Student: The target is ribulose-phosphate 3-epimerase from Lactobacillaceae: MIKVAPSILSADFANLQRDVQMVEQAGADSLHIDVMDGQFVPNLSFGMSTVAALRPLTSLTLDCHLMIVDPERFVEQFAQAGADLIGVHVESTQHIYHALQLIKQAGAKAEVVVNPGTPLNMIEGLLPLVDQVLIMTVNPGFGGQHFLDAMVTKIAALDALKQKNGYDFDIEVDGGVNDVTVKKCYDAGATVAVAGSYIYDSDDPAQRIEDLKVATN

The starting minibinder is: STLAEAAKHWLKVWKEALEGLARGEKPKDAKVKMYEAFIEKFKDSDDPRIKKTVAYFRKKIKELQQ

This is the structural model for those sequences.
């Protein structure tokens, strides 16, 4: 079964405690926290103080996805706020190796993220260092997009590289995830799926989490 | 000891940890201190959600000390 990471970008921000605890009670495996700076993506969202506010409210893994330029400026602060996993985009900095080192030195798990157009050879040198890789299956920072089927080949290629070299990182996907597209990702080697509106905009979010798990049974 | 008190305490402990980092404290040591401070304050809580967080922080301390 795939691990499920609800994205709180789709939660009710006026009732965030309720919406986090609801998905935890429904069997979510982690919480995906999208951090946007208005420069890497044309949106603004959560910061370190949001992570700190949530940390004592949940025992879920806090998975912080940093869609910010030069994330090495902030990764230590996110770790101290309570982030368990910190993902940084290979495209976001000239110093990606150093950013990942800082994450690990701060006691968090390190994740590298690739946008749809970025080939895997841009991250091959980072794979011994990371605990997780996020393959974006939509463009970051834009809502309402459907899953990019072309990314299934990239997931499969990353899984092949992982198996060939004996790495043990998780492969995460984010964007356009539902009970149909999650199976395509899982069969290609994905082990974690981020879902936002599929879960939070449903009449039954707990059933949507279960449907993702059943689809990848 | 309510969930709101737990949240306010963590924010306070986090701000103190950032000051320690600025003075040269190692990041992992600062993180362990944060978890320990929270556990010490809330270890006797009857709230099942706080109990889960305390258990989780005890697990995280063990992981960081390896």
């Amino acid at each position: 079964m795939i691990k499920v990471a609800p994205s709180i970008l789709s939660a009710d921000f006026a009732n965030l405690q309720r919406d986090v605890q609801m998905v935890e009670q429904a069997g979510a495996d982690s919480l995906h926290i999208d951090v946007m700076d208005g420069q890497f993506v044309p949106n603004l969202s959560f910061g370190m103080s949001t992570v700190a506010a949530l940390r004592p409210l949940t025992s879920l893994t806090l998975d912080c996805h940093l869609m910010i330029v030069d994330p090495e400026r902030f990764v230590e602060q996110f770790a101290q706020a309570g982030a368990d996993l910190i993902g940084v985009h290979v495209e976001s900095t000239q110093h990606i190796y150093h950013a990942l080192q800082l994450i690990k030195q701060a006691g968090a798990k390190a994740e590298v993220v690739v946008n749809p157009g970025t080939p895997l050879n841009m991250i091959e040198g980072l794979l011994p260092l990371v605990d997780q890789v996020l393959i974006m299956t939509v463009n970051p920072g834009f809502g309402g997009q459907h899953f990019l089927d072309a990314m299934v080949t990239k997931i499969a290629a990353l899984d092949a590289l992982k198996q060939k070299n004996g790495y043990d990182f998780d492969i995460e996907v984010d964007g356009g995830v539902n009970d149909v597209t999650v199976k395509k990702c899982y069969d290609a080697g994905a082990t974690v799926a981020v879902a936002g509106s599929y879960i939070y905009d449903s009449d039954d979010p707990a059933q949507r989490i279960e449907d993702l798990k059943v689809a990848t049974n | 000891s309510t969930l709101a008190e737990a949240a306010k305490h963590w924010l306070k402990v986090w701000k103190e940890a950032l000051e320690g980092l600025a003075r040269g404290e190692k990041p992992k040591d600062a993180k362990v201190k944060m978890y320990e401070a929270f556990i010490e304050k809330f270890k006797d809580s009857d709230d099942p959600r706080i109990k889960k967080t305390v258990a989780y922080f005890r697990k995280k301390i063990k992981e960081l000390q390896q």

Tutor: All structures and binding effects here are predictions from computer-built interfaces, not measurements.

Student: Is Ala6Arg, in the binder's first helix, predicted to bind more strongly, more weakly or about the same?

Tutor: More weakly. Ala6 only grazes the target's Pro56, and with arginine the complex cannot be modelled reliably. A long, charged side chain may fit poorly there, but no contacts are available to confirm it. The starting design remains our template.

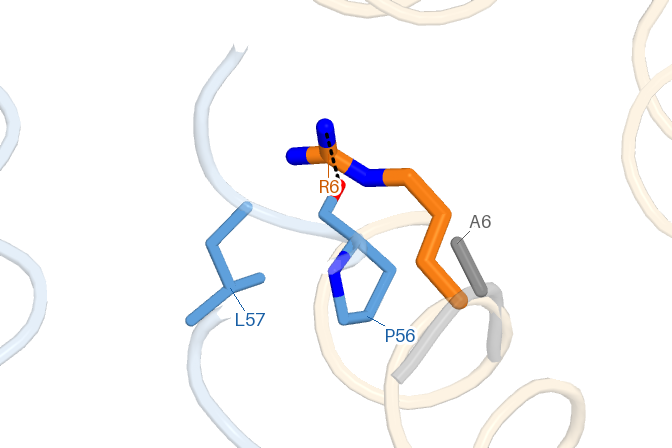
Ala6Arg near the target's Pro56 and Leu57, with the old side chain gray, the new one orange and target residues blue. These views use one predicted model apiece and draw its polar contacts as dashes; the text counts only contacts that most of the models share.

Student: How should Tyr56Gln, in the third helix, rank against the template?

Tutor: About level in predicted binding, so the template stays. The binder's Tyr56 lies against the target's Arg55, Ser59 and Asp84, hydrogen-bonding to Asp84. Glutamine keeps only Ser59, adding a hydrogen bond to its backbone, which may offset the losses. Elsewhere, the binder's Lys31 loses its bond to the target's Ala83, and Lys60 sits near the target's like-charged Arg55.

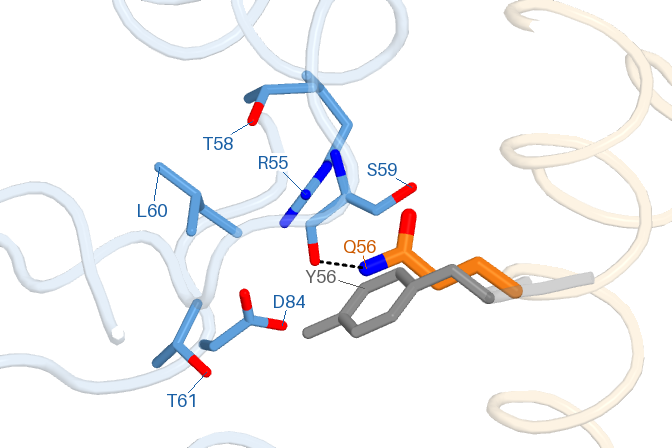
Tyr56Gln with the target's Arg55, Ser59 and Asp84.

Student: Which should bind more strongly, Ala17Leu/Lys60Arg or the template?

Tutor: The template is predicted to, and we keep it. Ala17, in the first helix, brushes the target's Gln80, while Lys60, in the third, forms a salt bridge with the target's Asp84. The mutant yields no dependable bound structure, and neither substitution can be blamed individually.

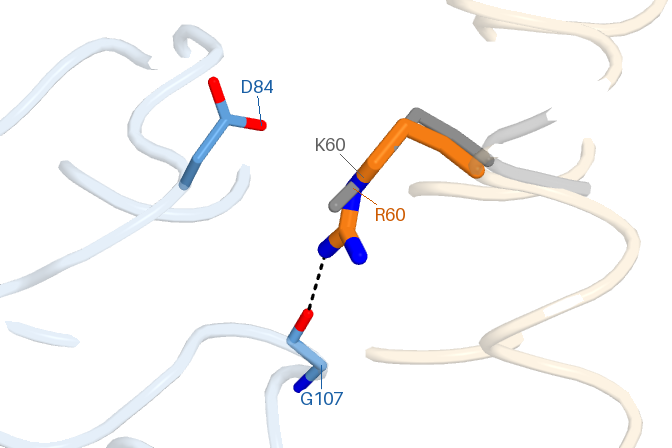
Lys60Arg with the target's Asp84 and Gly107.

Student: Would Pro27Leu, in the second helix, strengthen the grip?

Tutor: No, it is predicted to weaken it, and is dropped. Pro27 rests against the target's Ala106, and its backbone hydrogen-bonds to the target's Gln80. The mutant's placement is uncertain, but proline's rigid ring may help hold that backbone in position.

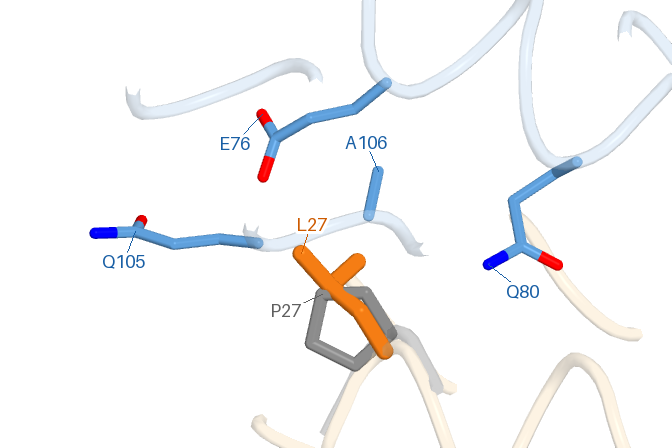
Pro27Leu with the target's Gln80 and Ala106.

Student: Is Leu11Phe/Arg49Asn stronger, weaker or unchanged?

Tutor: Stronger, by prediction, and it becomes the template. In the first helix, Leu11 touches the target's Ala52, whereas phenylalanine also covers Ser49 and Ala53. In the third, Arg49 skims the target's Gln17 and Gln21, and asparagine only Gln21. A broad ring plausibly suits those small side chains around Ala52, though the two substitutions' effects cannot be separated.

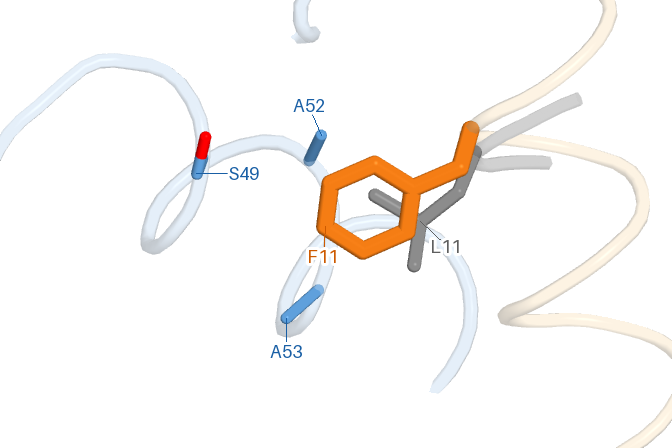
Leu11Phe with the target's Ser49, Ala52 and Ala53.

Student: Where does Thr53Val, in the third helix, rank?

Tutor: Above the template in predicted binding, so it is carried forward. Threonine touches the target's Pro56 and hydrogen-bonds to its backbone. Valine, similar in shape but with a methyl replacing the hydroxyl, gives up that bond and contacts both Pro56 and Thr58. Compact nonpolar packing seems to be worth more here.

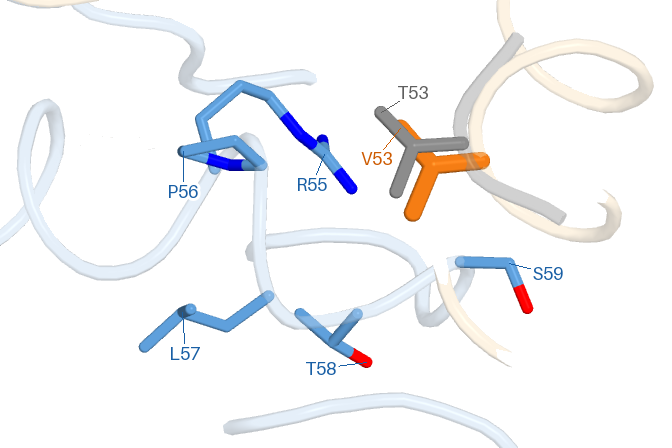
Thr53Val with the target's Pro56 and Thr58.

Student: Between Ala7Val and the template, which holds the target better?

Tutor: The mutant appears stronger in the predictions and takes over. Ala7, in the first helix, hardly reaches the target's Pro56, while valine settles against Pro56 and Leu57. Its extra methyl groups probably fill a small gap beside this hydrophobic patch.

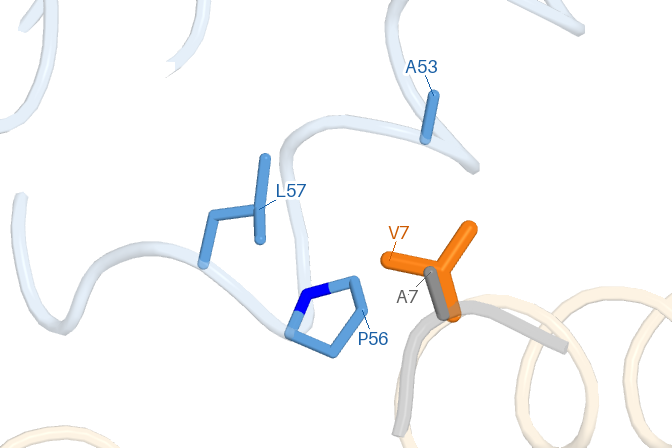
Ala7Val with the target's Pro56 and Leu57.

Student: Would Trp14Arg, also in the first helix, tighten binding?

Tutor: No, the computed grip weakens, so tryptophan stays. It spans the target's Met48, Ser49, Ala52, Gln80 and Ala81. Arginine keeps only Gln80 and Ala81, and the binder's Leu18 loses touch with the target's Gln77. A flexible, charged chain is probably poor cover for this largely nonpolar surface.

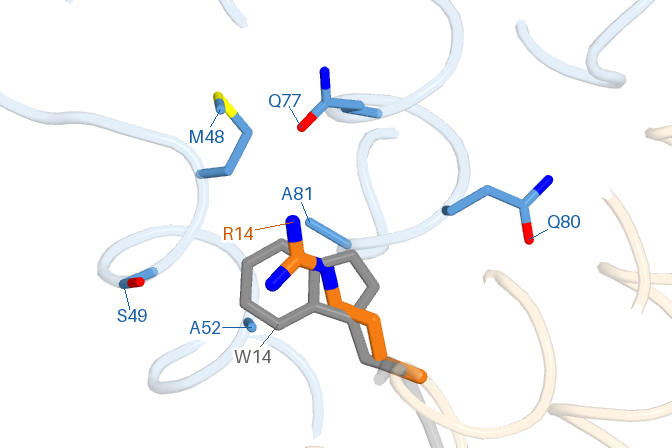
Trp14Arg with the target's Met48, Ser49, Ala52, Gln80 and Ala81.

Student: And Trp14Phe: stronger, weaker or no change?

Tutor: No real change is predicted, and the template stands. Phenylalanine lets go of the target's Met48 and Ser49 but retains Ala52, Gln80 and Ala81. Compared with arginine, this suggests that an aromatic ring reaching Ala52 matters more than tryptophan's full size.

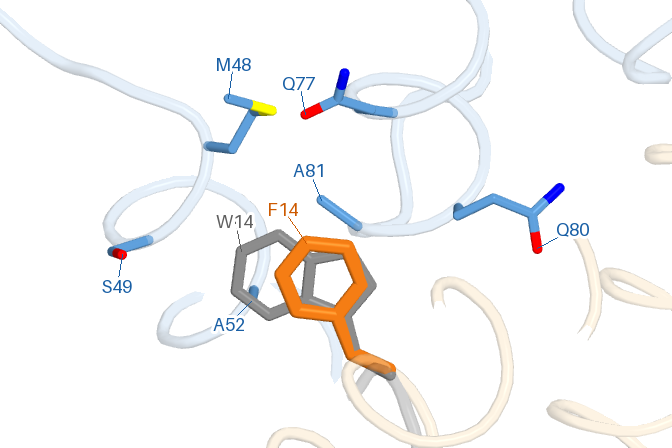
Trp14Phe with the target's Ala52, Gln80 and Ala81.

Student: How does Ala30Leu, in the second helix, compare?

Tutor: It ranks higher in predicted binding and is the new template. Its own contacts don't explain why, since both side chains only graze the target's Gln80. The binder's Leu21 does gain contact with the target's Glu76, so the benefit may be indirect, through how the binder's helices sit together.

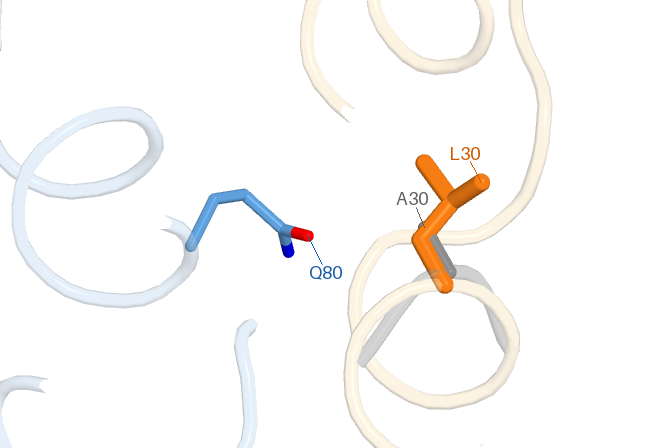
Ala30Leu with the target's Gln80.

Student: Which binds more strongly, Lys31Arg or the template?

Tutor: Neither; their predicted binding looks equivalent, and lysine stays. From the second helix, both side chains hydrogen-bond to the backbone of the target's Ala79 and Ala83 and touch Gly107. Arginine adds a salt bridge with the target's Asp84, perhaps earning little because pairing charges means giving up surrounding water.

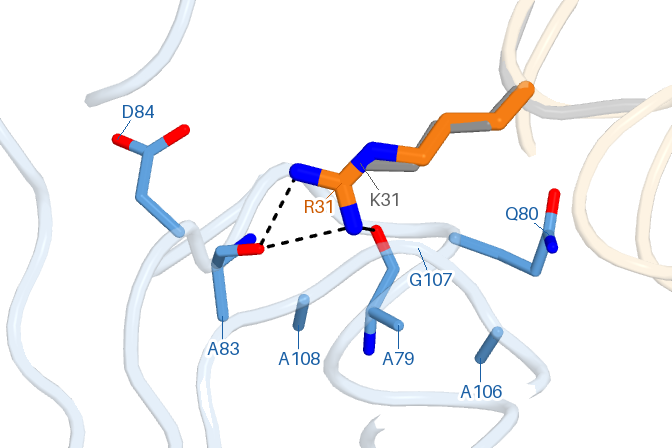
Lys31Arg with the target's Ala79, Ala83, Asp84 and Gly107.

Student: Would Ala6Met/Lys28Ala improve the hold?

Tutor: No, it is predicted to weaken it greatly, and is set aside. Methionine only skims the target's Pro56 and Leu57, while the neighbouring binder residue Val7 loses both. In the second helix, Lys28 lay against the target's Gln105 and Gly107, but alanine scarcely reaches Gln105 and Ala106. Either substitution could be responsible, though the earlier Ala6Arg also hints that position 6 dislikes long side chains.

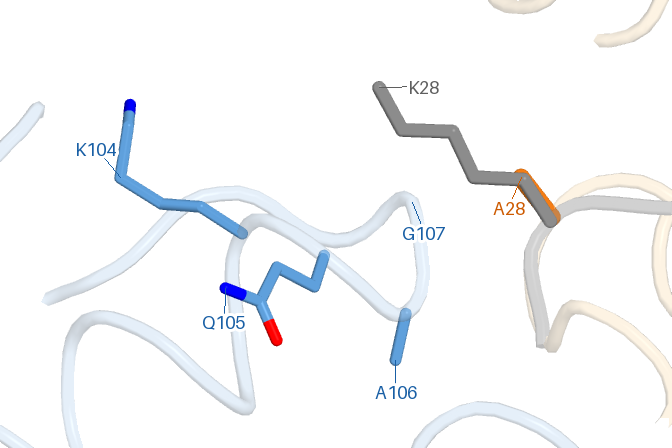
Lys28Ala with the target's Gln105, Ala106 and Gly107.

Student: Is Leu3Ala, near the start of the first helix, stronger, weaker or unchanged?

Tutor: Stronger in the predictions, so we adopt it. Leu3 rested on the target's Leu57, whereas alanine merely brushes Leu57 and Gln17. The binder's Val7 also loses the target's Pro56. With contacts lost, the interface offers no clear reason for the gain.

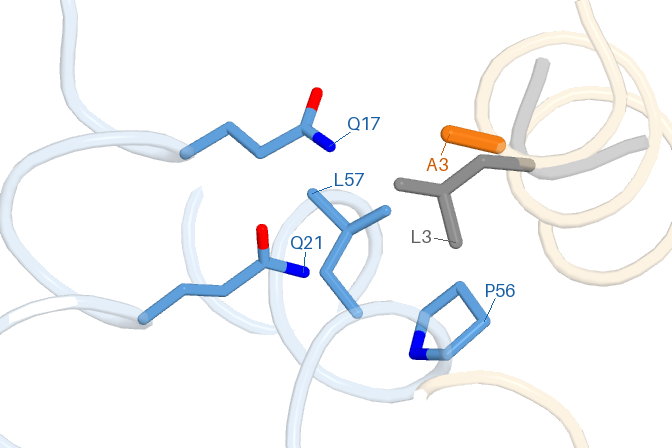
Leu3Ala with the target's Gln17 and Leu57.

Student: Where should Val7Leu be placed against the template?

Tutor: Below it in predicted binding, so valine remains. Valine touches the target's Leu57, and leucine contacts Ala53 instead. Since valine also beat alanine, the site seems to suit a short, branched side chain, with leucine perhaps too long to nestle in the same spot.

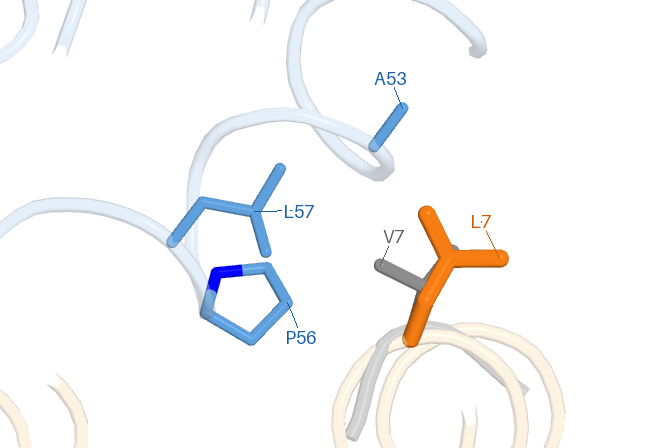
Val7Leu with the target's Ala53, Pro56 and Leu57.

Student: Does Tyr56Leu or the template bind more tightly?

Tutor: They are computed to be about equal, and tyrosine stays. Leucine keeps the target's Ser59 but loses Arg55 and Asp84. The binder's Lys31 loses the target's Ala79, Ala83 and Gly107, while Val7 regains the target's Pro56. As with glutamine, the tyrosine's additional contacts appear dispensable.

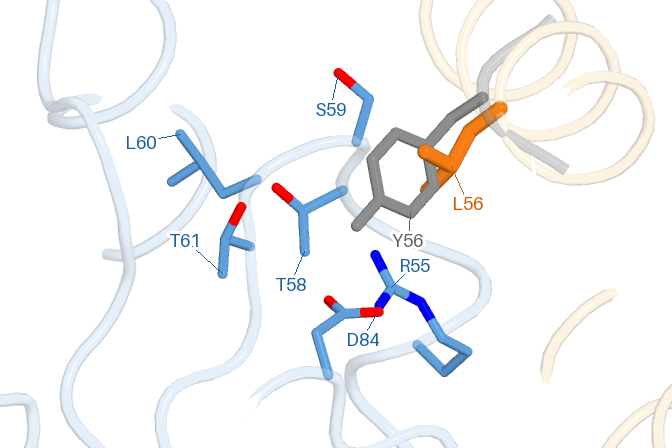
Tyr56Leu with the target's Arg55, Ser59 and Asp84.

Student: Would Leu18Asp, in the first helix, strengthen the grip?

Tutor: No, predicted binding stays roughly where it was, as does the template. Leucine touches the target's Gln77, while aspartate makes no lasting contact. The binder's Val7 gains the target's Ala53, and Lys31 loses its bond to the target's Ala83. Position 18 probably lies at the rim, where a charge can face water.

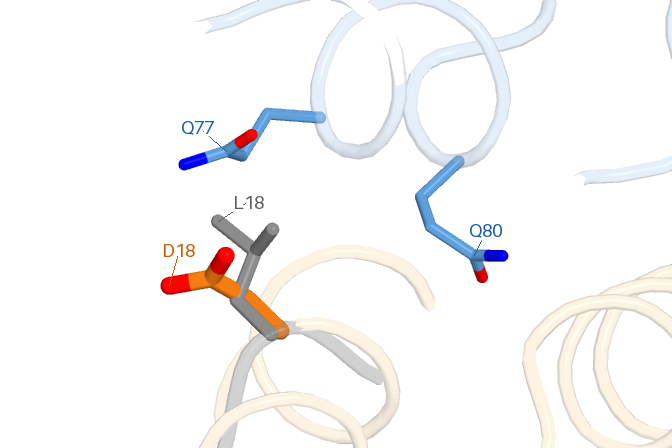
Leu18Asp with the target's Gln77 and Gln80.

Student: Does Val53His make a stronger, weaker or similar binder?

Tutor: A much weaker one, by prediction, so valine is kept. Histidine retains the target's Pro56 and Thr58, adds Leu57, and hydrogen-bonds to Ser59 and the Pro56 backbone. The binder's Lys52 also gains a salt bridge with the target's Glu24. However, Lys31 loses the target's Gly107, and Tyr56 its packing against the target's Asp84. The contacts don't readily explain so large a drop, but burying a bulkier, polar ring may cost more than its bonds return.

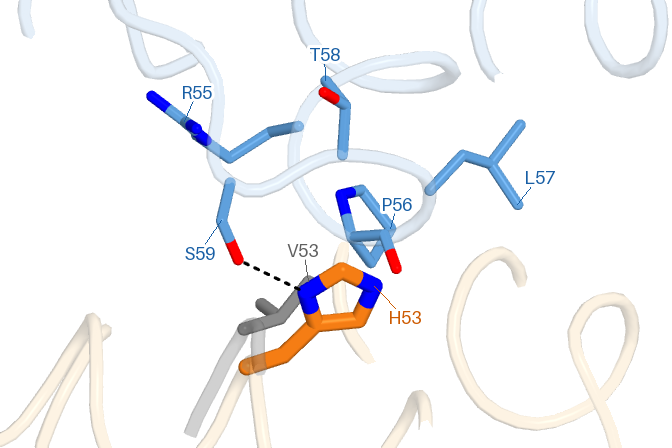
Val53His with the target's Pro56, Leu57, Thr58 and Ser59.

Student: How should Trp14Arg/Val53Ser rank?

Tutor: Far below the template in predicted binding. Of tryptophan's target partners, arginine keeps only Ala81. Serine, like the original threonine, touches the target's Pro56 and bonds to its backbone, but misses Thr58. The binder's Val7 gains the target's Ala53, while Lys31 loses the target's Gly107. Trp14Arg was already unfavourable alone and serine may add to that, though it is never tried by itself.

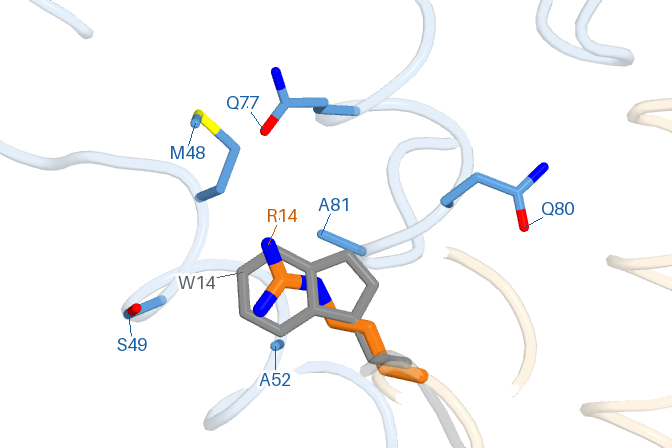
Trp14Arg with the target's Met48, Ala52, Gln80 and Ala81.

Student: Which design is best overall?

Tutor: The template carrying Leu3Ala/Ala7Val/Leu11Phe/Ala30Leu/Arg49Asn/Thr53Val. It is predicted to bind far better than the start, with a confidently modelled interface. Its sequence is: STAAEAVKHWFKVWKEALEGLARGEKPKDLKVKMYEAFIEKFKDSDDPNIKKVVAYFRKKIKELQQ

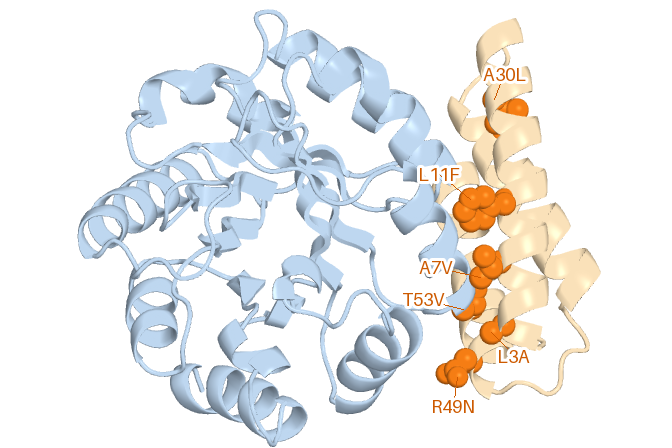
The final complex, with the target pale blue, the binder pale orange and side chains that differ from the start as orange spheres.

Student: So what does this target want from a binder?

Tutor: The predictions favor aromatic cover for the target surface around Ala52 and Ala81, supplied by the binder's Trp10, Phe11 and Trp14, with phenylalanine also acceptable at 14. Beside the target's Pro56, Leu57 and Thr58, they favor compact, nonpolar valines at binder positions 7 and 53. Alanine at 3 and leucine at 30 are preferred for less evident reasons.

They also favor keeping Pro27 against the target's Gln80 and Ala106, and lysine or arginine at 31 to reach the target backbone at Ala79 and Ala83. Lys28 and Lys60 are prudent to retain, although each was changed only in a pair. Binder positions 18 and 56 appear tolerant.

They disfavor arginine at 14, long side chains at 6, leucine at 7 or 27, and polar residues at 53, especially histidine. On this surface, a well-fitted nonpolar side chain is generally predicted to do more than an added hydrogen bond or salt bridge.